# Minibinder variants against an ABM domain-containing protein

The starting design was a helical minibinder of 72 residues that rested its third and fourth helices against the target, an ABM domain-containing protein.

Target sequence: MSSSSSKVDYLCVHVNVTCKPGTEDAFKEASLANARESSKEAGIARFDVIQDLSDSCKFVLVEVYKNTDAPAAHKETAHYLTWRQTVADMMAVPRQASKYANIFPSTAQGWDYGKDDQLE

Starting design: GKELEALREKYAKKLKESELYKWLFIDAGDEDGFENFMEFAQASFKQAKTLEEVREEFERAKEILEEIDRAR

This is the structural model for those sequences.
């Protein structure tokens, strides 16, 4: 029996953002910088930044945390605090978070990024 | 100068004391929700350059609270 096949209970968060017209590129740049550092946090399985194909001002940050303490740890990092300060003036409406439990995939291998050069 | 800042502070306090704010965030235990909403509202008040603009942003913030309530 291998521990690598064990189910994980991850906290999956979607942060829904609508930025102000004209701030799309600046928001994307700030969010990429945050995502690159956030993906290195021990408590984060993945940290994706995606943009709506129909409305370039809309983004979702897909934040998958390995435990319930990890979001608080994330909010204390320099890269999060820099992002929060940078994007505050770009928000067209308050950003909103929705929280989910993982159902599929059920294992860490299905969620966790690889550690090497596959991230930009 | 001071009159504009006083109105910003007054309206930020009014939002935090409103029944709808309390219902949506405080009673629900939604710490992220109230933090994100107040960050947004305060940034909006700070960008407003006139008393009338601050009043307009206050009304907009109240409308957003109502929209959040309807979405739940």
């Amino acid at each position: 029996m291998s521990s690598s096949s064990s189910k994980v209970d991850y906290l999956c968060v979607h942060v829904n953002v609508t930025c102000k017209p004209g701030t799309e590129d600046a928001f994307k740049e700030a969010s990429l910088a945050n995502a690159r550092e956030s993906s290195k946090e021990a408590g984060i399985a993945r940290f994706d930044v995606i943009q709506d194909l129909s409305d370039s001002c809309k983004f979702v940050l897909v934040e998958v945390y390995k435990n319930t303490d990890a979001p608080a740890a994330h909010k204390e990092t320099a890269h999060y605090l820099t992002w929060r300060q940078t994007v505050a003036d770009m928000m067209a409406v308050p950003r909103q978070a929705s929280k989910y439990a993982n159902i599929f995939p059920s294992t860490a291998q299905g969620w966790d990024y690889g550690k090497d050069d596959q991230l930009e | 100068g001071k009159e504009l800042e006083a109105l910003r502070e007054k309206y930020a306090k009014k939002l935090k004391e409103s029944e709808l704010y309390k219902w949506l965030f405080i009673d629900a235990g939604d710490e992220d929700g109230f933090e994100n909403f107040m960050e947004f509202a305060q940034a909006s008040f700070k960008q407003a350059k006139t008393l009338e603009e601050v009043r307009e942003e206050f009304e907009r913030a109240k409308e957003i609270l109502e929209e959040i309530d309807r979405a739940r």

Along binder helix 3, Asp32 formed a salt bridge with target Lys75, Asn36 hydrogen-bonded to target Arg95, and Glu39 paired with target Arg84 and Arg95. Binder Phe40 lay against the target loop from Met91 to Pro94, and Gln47 hydrogen-bonded to target Lys20. From helix 4, Arg60 reached the backbone of target Ala92, and Ile64 leaned on target Pro94.

All structures here were modelled, and every binding outcome is a prediction from them, not a measurement. Each trial edited the working design, meaning the best binder up to that point, and was compared with it.

1. Asp32→Leu + Phe40→His replaced the acid paired with target Lys75 and the ring lying on the target's Met91 to Pro94 loop. With these edits, predicted binding was far poorer. The binder could no longer be placed reliably on the target. Losing a charge pair and making a nonpolar contact more polar could both have hurt, but their effects were not separated.

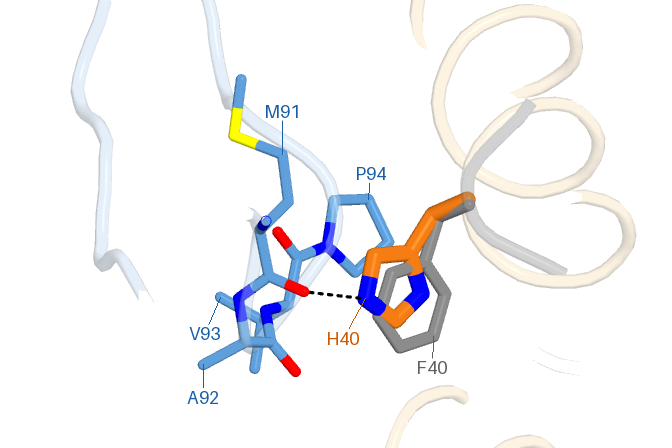
Phe40→His beside target Met91, Ala92, Val93 and Pro94, with the old side chain in gray, the new one in orange and target residues in blue. The close-ups each come from a single predicted structure, whose polar contacts are dashed; a bond that most other predictions lack is treated as absent in the text.

2. Gly1→Met + Glu63→Arg changed the binder's first residue and a helix 4 position, neither in regular contact with the target. The pair seemed to leave predicted affinity intact and was not carried forward. The new side chains also stayed clear of the target, which probably explains the indifference.

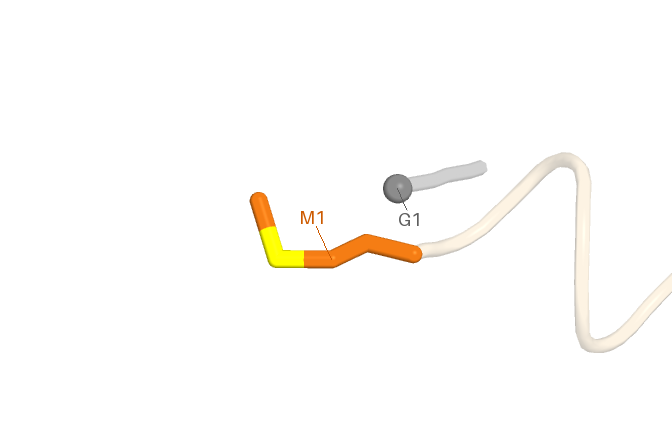
Gly1→Met, with no target residue near enough to be drawn.

3. Phe37→Trp enlarged a helix 3 ring that only grazed target Pro94. The variant was dropped, as it was predicted to bind worse. Tryptophan pressed more fully on Pro94, but binder Asn36 lost its hydrogen bond to the backbone of target Arg95. The added bulk may have nudged its neighbour out of position.

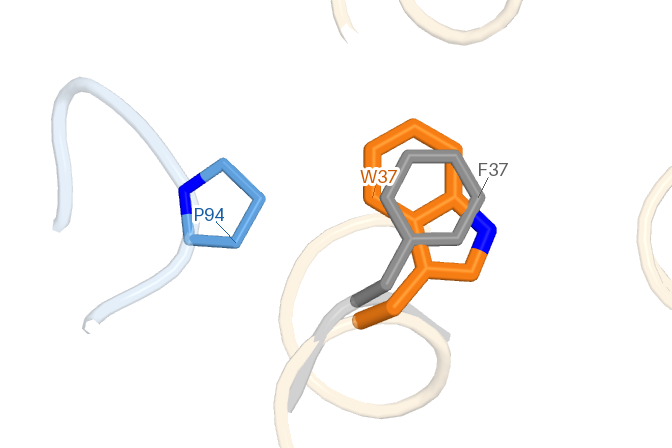
Phe37→Trp next to target Pro94.

4. Ile68→Tyr altered a helix 4 residue that had no lasting target contact. Modelled binding was enhanced, and the mutant became the working design. The tyrosine lay against target Gln96 and hydrogen-bonded to it. A longer side chain with a polar tip apparently reached a strand residue that isoleucine could not.

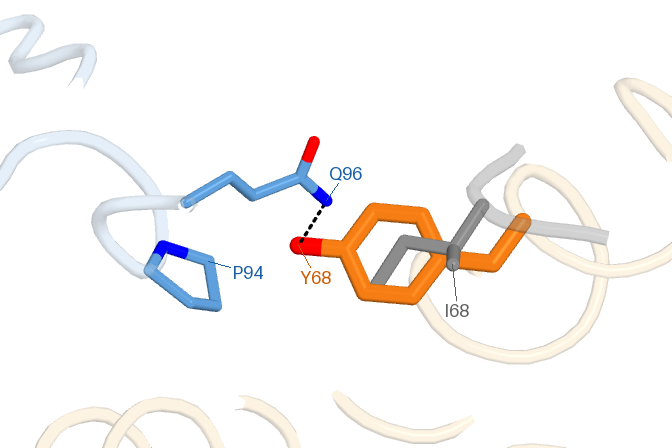
Ile68→Tyr with target Pro94 and Gln96.

5. Asn36→Thr replaced a helix 3 amide that rested on target Arg95 and hydrogen-bonded to both its backbone and its side chain. With threonine introduced, binding was expected to weaken. The packing and the backbone bond survived, but the side-chain bond did not. The shorter, branched residue probably could not serve both parts of the arginine.

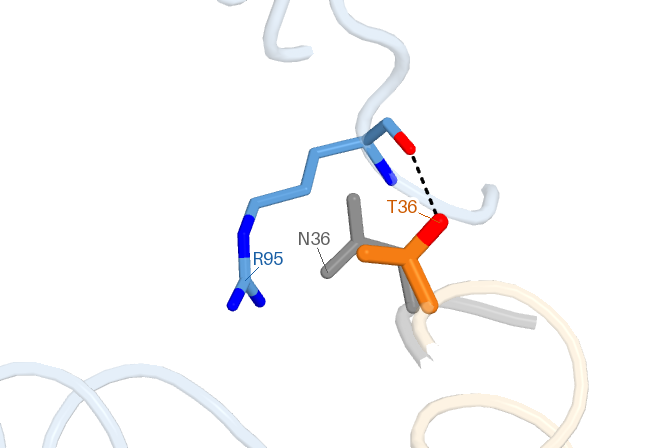
Asn36→Thr beside target Arg95.

6. Asp32→Lys reversed the charge of a helix 3 residue that, in the working design, paired with target Lys75 and Lys99. This was computed to be a strongly affinity-reducing change. No dependable bound arrangement emerged, most likely because a positive side chain now faced two positive lysines.

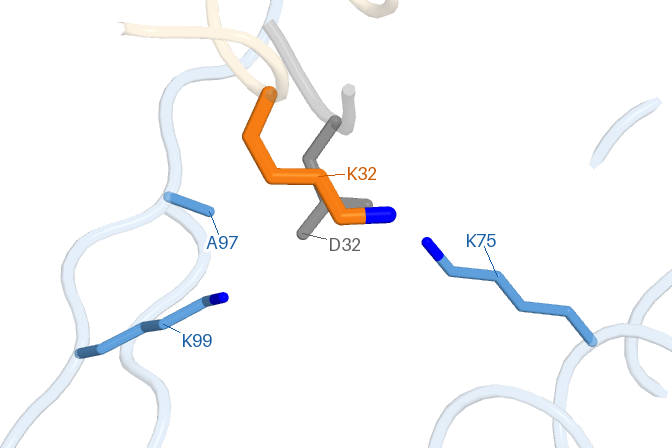
Asp32→Lys with target Lys75, Ala97 and Lys99.

7. Phe37→Leu + Arg60→Lys changed the ring that brushed target Pro94 and the arginine bonded to the backbone of target Ala92. With both made, binding was predicted to be much poorer. Leucine settled against Pro94, but lysine kept no hold on the target, and binder Tyr68 no longer lay against target Gln96. Lysine retains the charge without arginine's reach or broad hydrogen-bonding head, which may have mattered, although neither edit was tested alone.

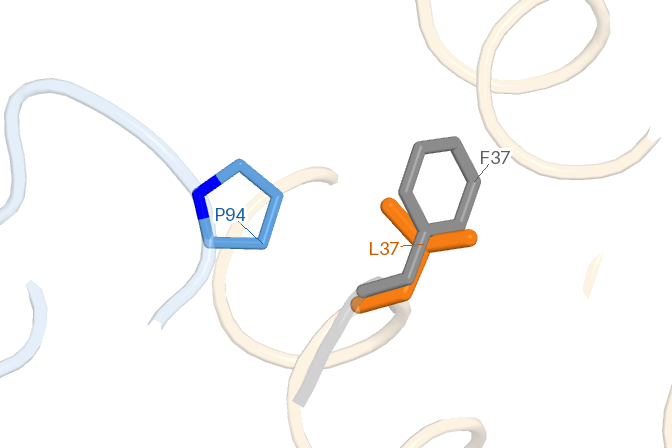
Phe37→Leu next to target Pro94.

8. Glu39→Asp + Glu57→Ala shortened the helix 3 acid paired with target Arg84 and Arg95 and removed a helix 4 acid with no target partner. The pair seemed to enhance modelled affinity and entered the working design. Asp39 kept both salt bridges, Ala57 stayed off the target, and binder Gln47 gained a hydrogen bond to the backbone of target Asp89. The shorter acid may have let helix 3 sit closer, though a contribution from Ala57 could not be excluded.

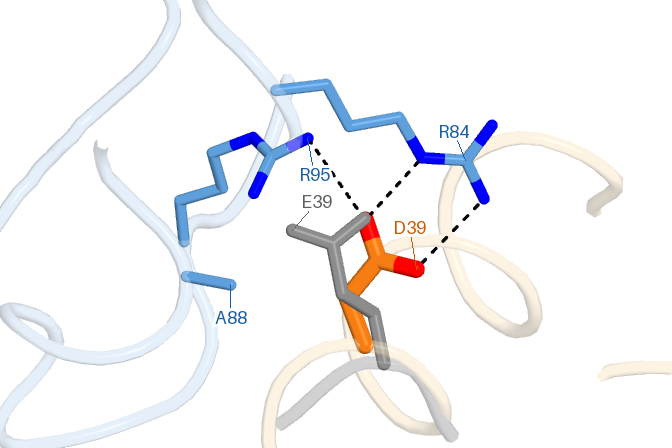
Glu39→Asp among target Arg84, Ala88 and Arg95.

9. Asp32→Glu lengthened the acid that bridged target Lys75 and Lys99. The variant was predicted to bind worse and was set aside. Glutamate lost both salt bridges and rested on target Ala97 instead. Negative charge alone was apparently insufficient, since the extra methylene seemed to carry it away from the lysines.

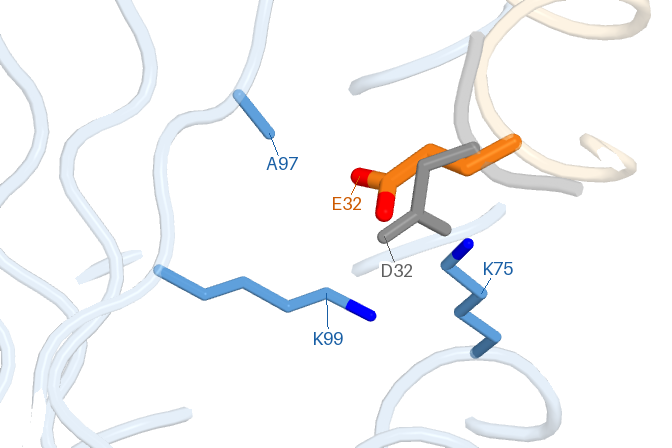
Asp32→Glu with target Lys75, Ala97 and Lys99.

10. Ala43→Gly removed a helix 3 methyl group that sat against target Ala88. Predicted binding was diminished in this mutant. Glycine made only glancing contact with target Ala88 and Asp89. The loss of a small, snug contact was the likely cause, and glycine may also have loosened the helix.

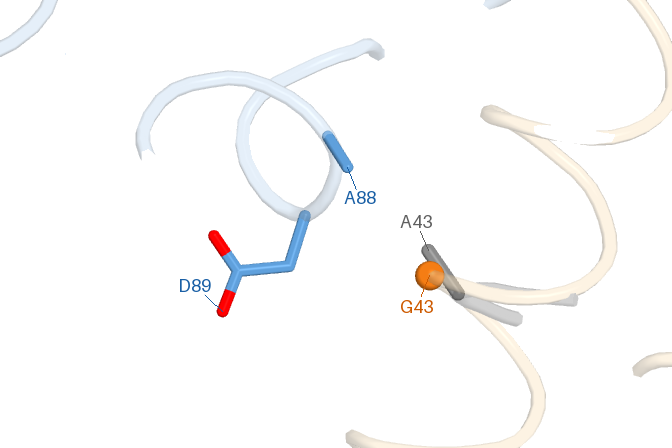
Ala43→Gly opposite target Ala88 and Asp89.

11. Trp23→Ser + Lys46→Arg changed residues in helices 2 and 3, neither of which engaged the target consistently. With these introduced, binding was expected to improve, and both joined the working design. Arg46 formed a salt bridge with target Asp89, while Ser23 remained out of contact. Arginine's longer reach to that acid offered the simplest explanation, but the trial did not isolate it.

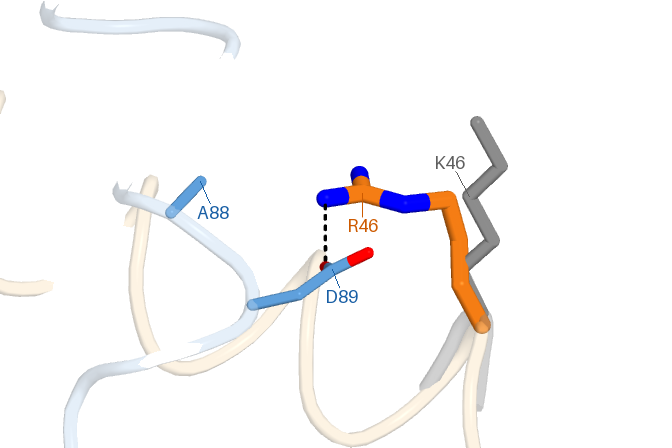
Lys46→Arg with target Ala88 and Asp89.

12. Glu35→Ile replaced a helix 3 acid that by then formed a salt bridge with target Lys75. The change was computed to be about affinity-neutral, and the working design kept glutamate. Isoleucine lay against the same lysine, so nonpolar contact may have roughly made up for the lost charge pair.

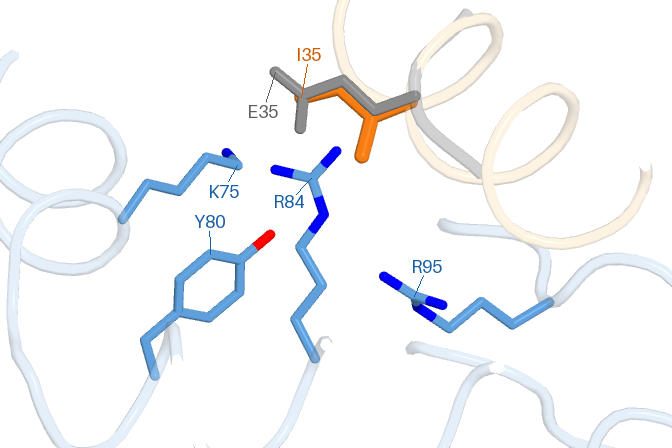
Glu35→Ile near target Lys75, Tyr80, Arg84 and Arg95.

13. Phe37→Leu + Ala43→Met altered the ring skimming target Pro94 and the alanine seated on target Ala88. With this pair, predicted binding was far poorer. Leucine met Pro94, and methionine covered target Ala88 and Asp89. However, binder Arg46 and Gln47 lost their polar links to Asp89, and binder Asn36 lost its bond to the side chain of target Arg95. Methionine may have wedged the surfaces apart, though Leu37, also present in trial 7, could have shared the blame.

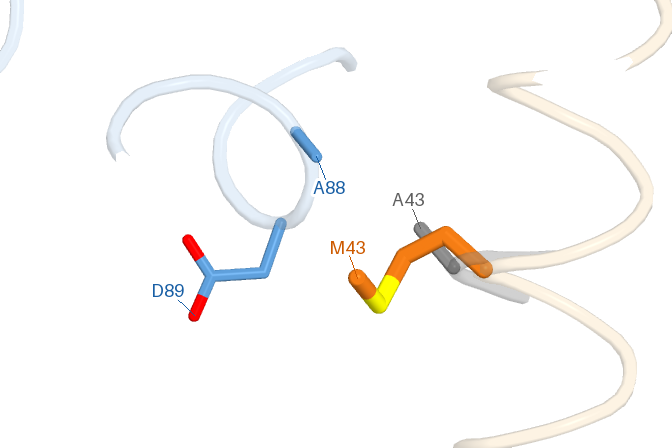
Ala43→Met opposite target Ala88 and Asp89.

14. Asn36→Asp + Asp39→Glu made an acid of the amide bonded to target Arg95 and lengthened the acid paired with target Arg84 and Arg95. Together they seemed to diminish modelled affinity greatly. Asp36 gained a salt bridge to Arg95 but gave up asparagine's hydrogen bonds, including the one to the backbone. Glu39 kept its salt bridges, while binder Gln47 lost the backbone of target Asp89. Aspartate lacks the amide's hydrogen-bond donor, and added charge probably could not replace those backbone links.

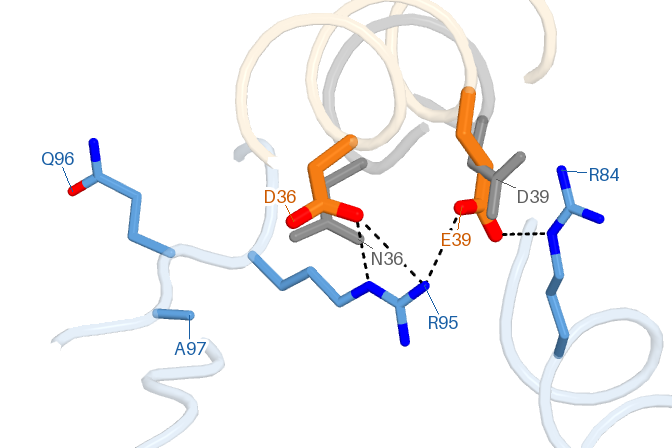
Asn36→Asp + Asp39→Glu with target Arg84, Arg95, Gln96 and Ala97.

15. Glu35→Gly + Asp39→Glu removed a partner of target Lys75 and extended the acid facing target Arg84 and Arg95. The variant was dropped for worse predicted binding. Gly35 had no regular contact, Glu39 held both arginines, and binder Gln47 again lost its bond to the backbone of target Asp89. That recurrence suggested that the shorter acid seated the helix better, although glycine may have carried its own cost.

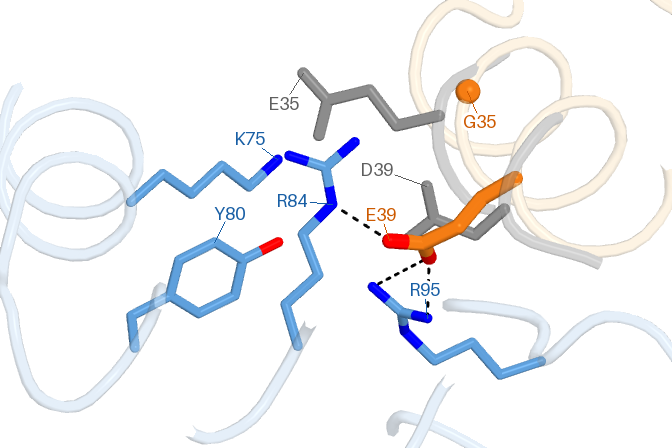
Glu35→Gly + Asp39→Glu with target Lys75, Tyr80, Arg84 and Arg95.

16. Asp39→Pro + Arg60→Phe replaced the acid bridging target Arg84 and Arg95 and an arginine that by then only brushed target Ala92 and Val93. Modelled binding was sharply diminished. Proline touched Arg84 but formed neither salt bridge, and phenylalanine's contact remained faint. Binder Glu35 swung from target Lys75 to Tyr80 and Arg84, binder Asn36 lost the Arg95 backbone, and binder Tyr68 stopped resting on target Gln96. Besides removing a charge, proline probably distorted helix 3, though its share of the loss was not isolated.

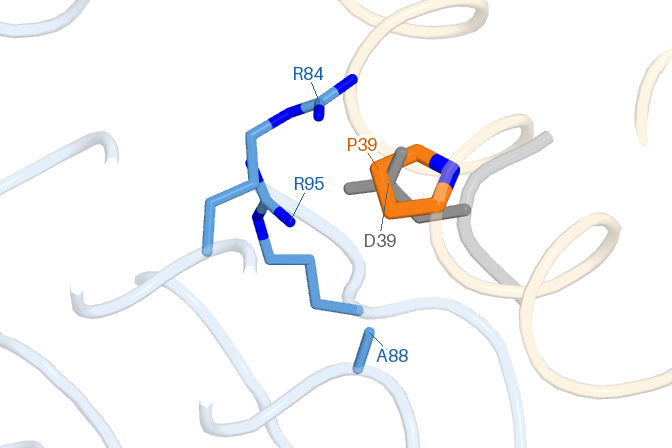
Asp39→Pro among target Arg84, Ala88 and Arg95.

17. Asn36→Leu + Asp39→Thr changed both binder partners of target Arg95, the second of which also paired with target Arg84. With these introduced, binding was expected to weaken greatly. Leucine lay on Arg95 without hydrogen bonds, and threonine offered only a hydrogen bond to Arg84. Binder Glu35, Ala43 and Gln47 also lost links to target Lys75, Ala88 and Asp89, respectively. Weakening the polar centre apparently loosened the helix in both directions.

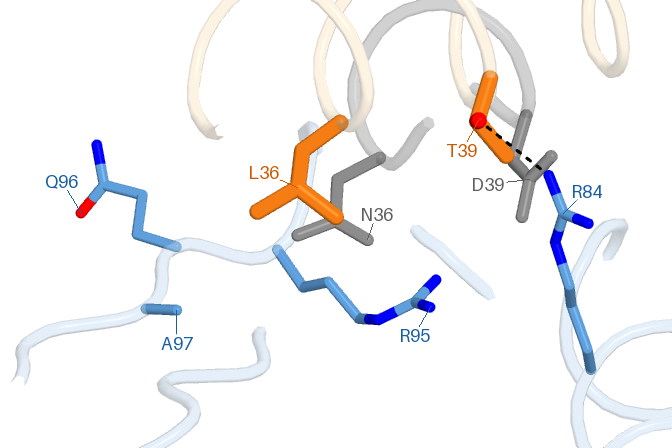
Asn36→Leu + Asp39→Thr with target Arg84, Arg95, Gln96 and Ala97.

18. Tyr21→Thr shrank a helix 2 residue that had no persistent target contact. This was computed to be an affinity-enhancing change, and it was kept. Threonine did not engage the target either, and binder Asp32 lost its salt bridge to target Lys99. The contacts did not explain the gain.

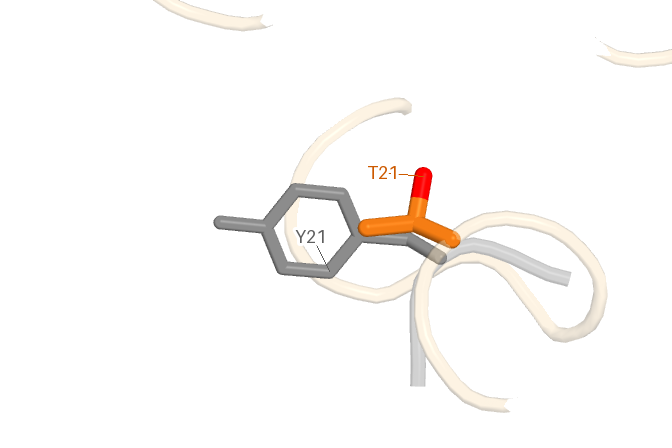
Tyr21→Thr, with no target residue close enough to appear.

The best design overall came from trial 18 and carried Tyr21→Thr + Trp23→Ser + Glu39→Asp + Lys46→Arg + Glu57→Ala + Ile68→Tyr. It was predicted to bind far better than the starting design, and its interface was modelled with confidence.

Final design: GKELEALREKYAKKLKESELTKSLFIDAGDEDGFENFMDFAQASFRQAKTLEEVREAFERAKEILEEYDRAR

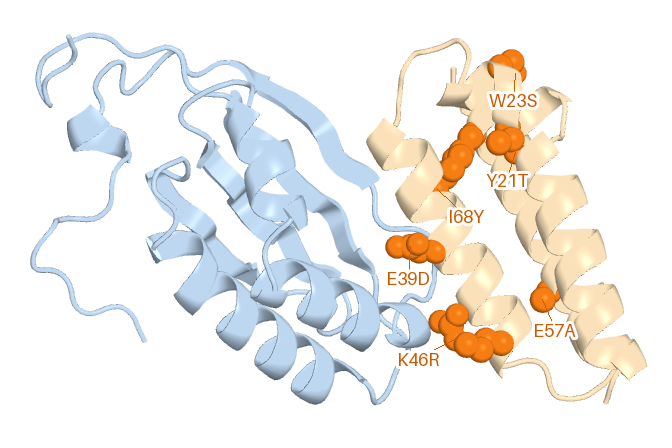
The whole final complex, with the target in pale blue, the binder in pale orange and side chains that differ from the start as orange spheres.

The predictions favored a binder whose helix 3 matched the target's charges with side chains of suitable length. Asp32 and Glu35 faced target Lys75, Asp39 joined target Arg84 and Arg95, and Arg46 paired with target Asp89. Of these, position 35 also tolerated isoleucine. Neutral amides suited the backbone contacts, with Asn36 at target Arg95 and Gln47 at target Asp89, the latter amide also reaching target Lys20. Nonpolar Phe40 and Ile64 covered the target's Met91 to Pro94 loop, and small Ala43 fitted against target Ala88. On helix 4, Arg60 bonded to the backbone of target Ala92 and Tyr68 extended the interface to target Gln96.

The predictions disfavored reversing or lengthening the acid at binder position 32, replacing the amide at 36, enlarging the ring at 37 and putting glycine at 43. On the less direct evidence of paired edits, they also argued against leucine at 37, departures from aspartate at 39, histidine at 40, a bulky residue at 43 and giving up arginine at 60.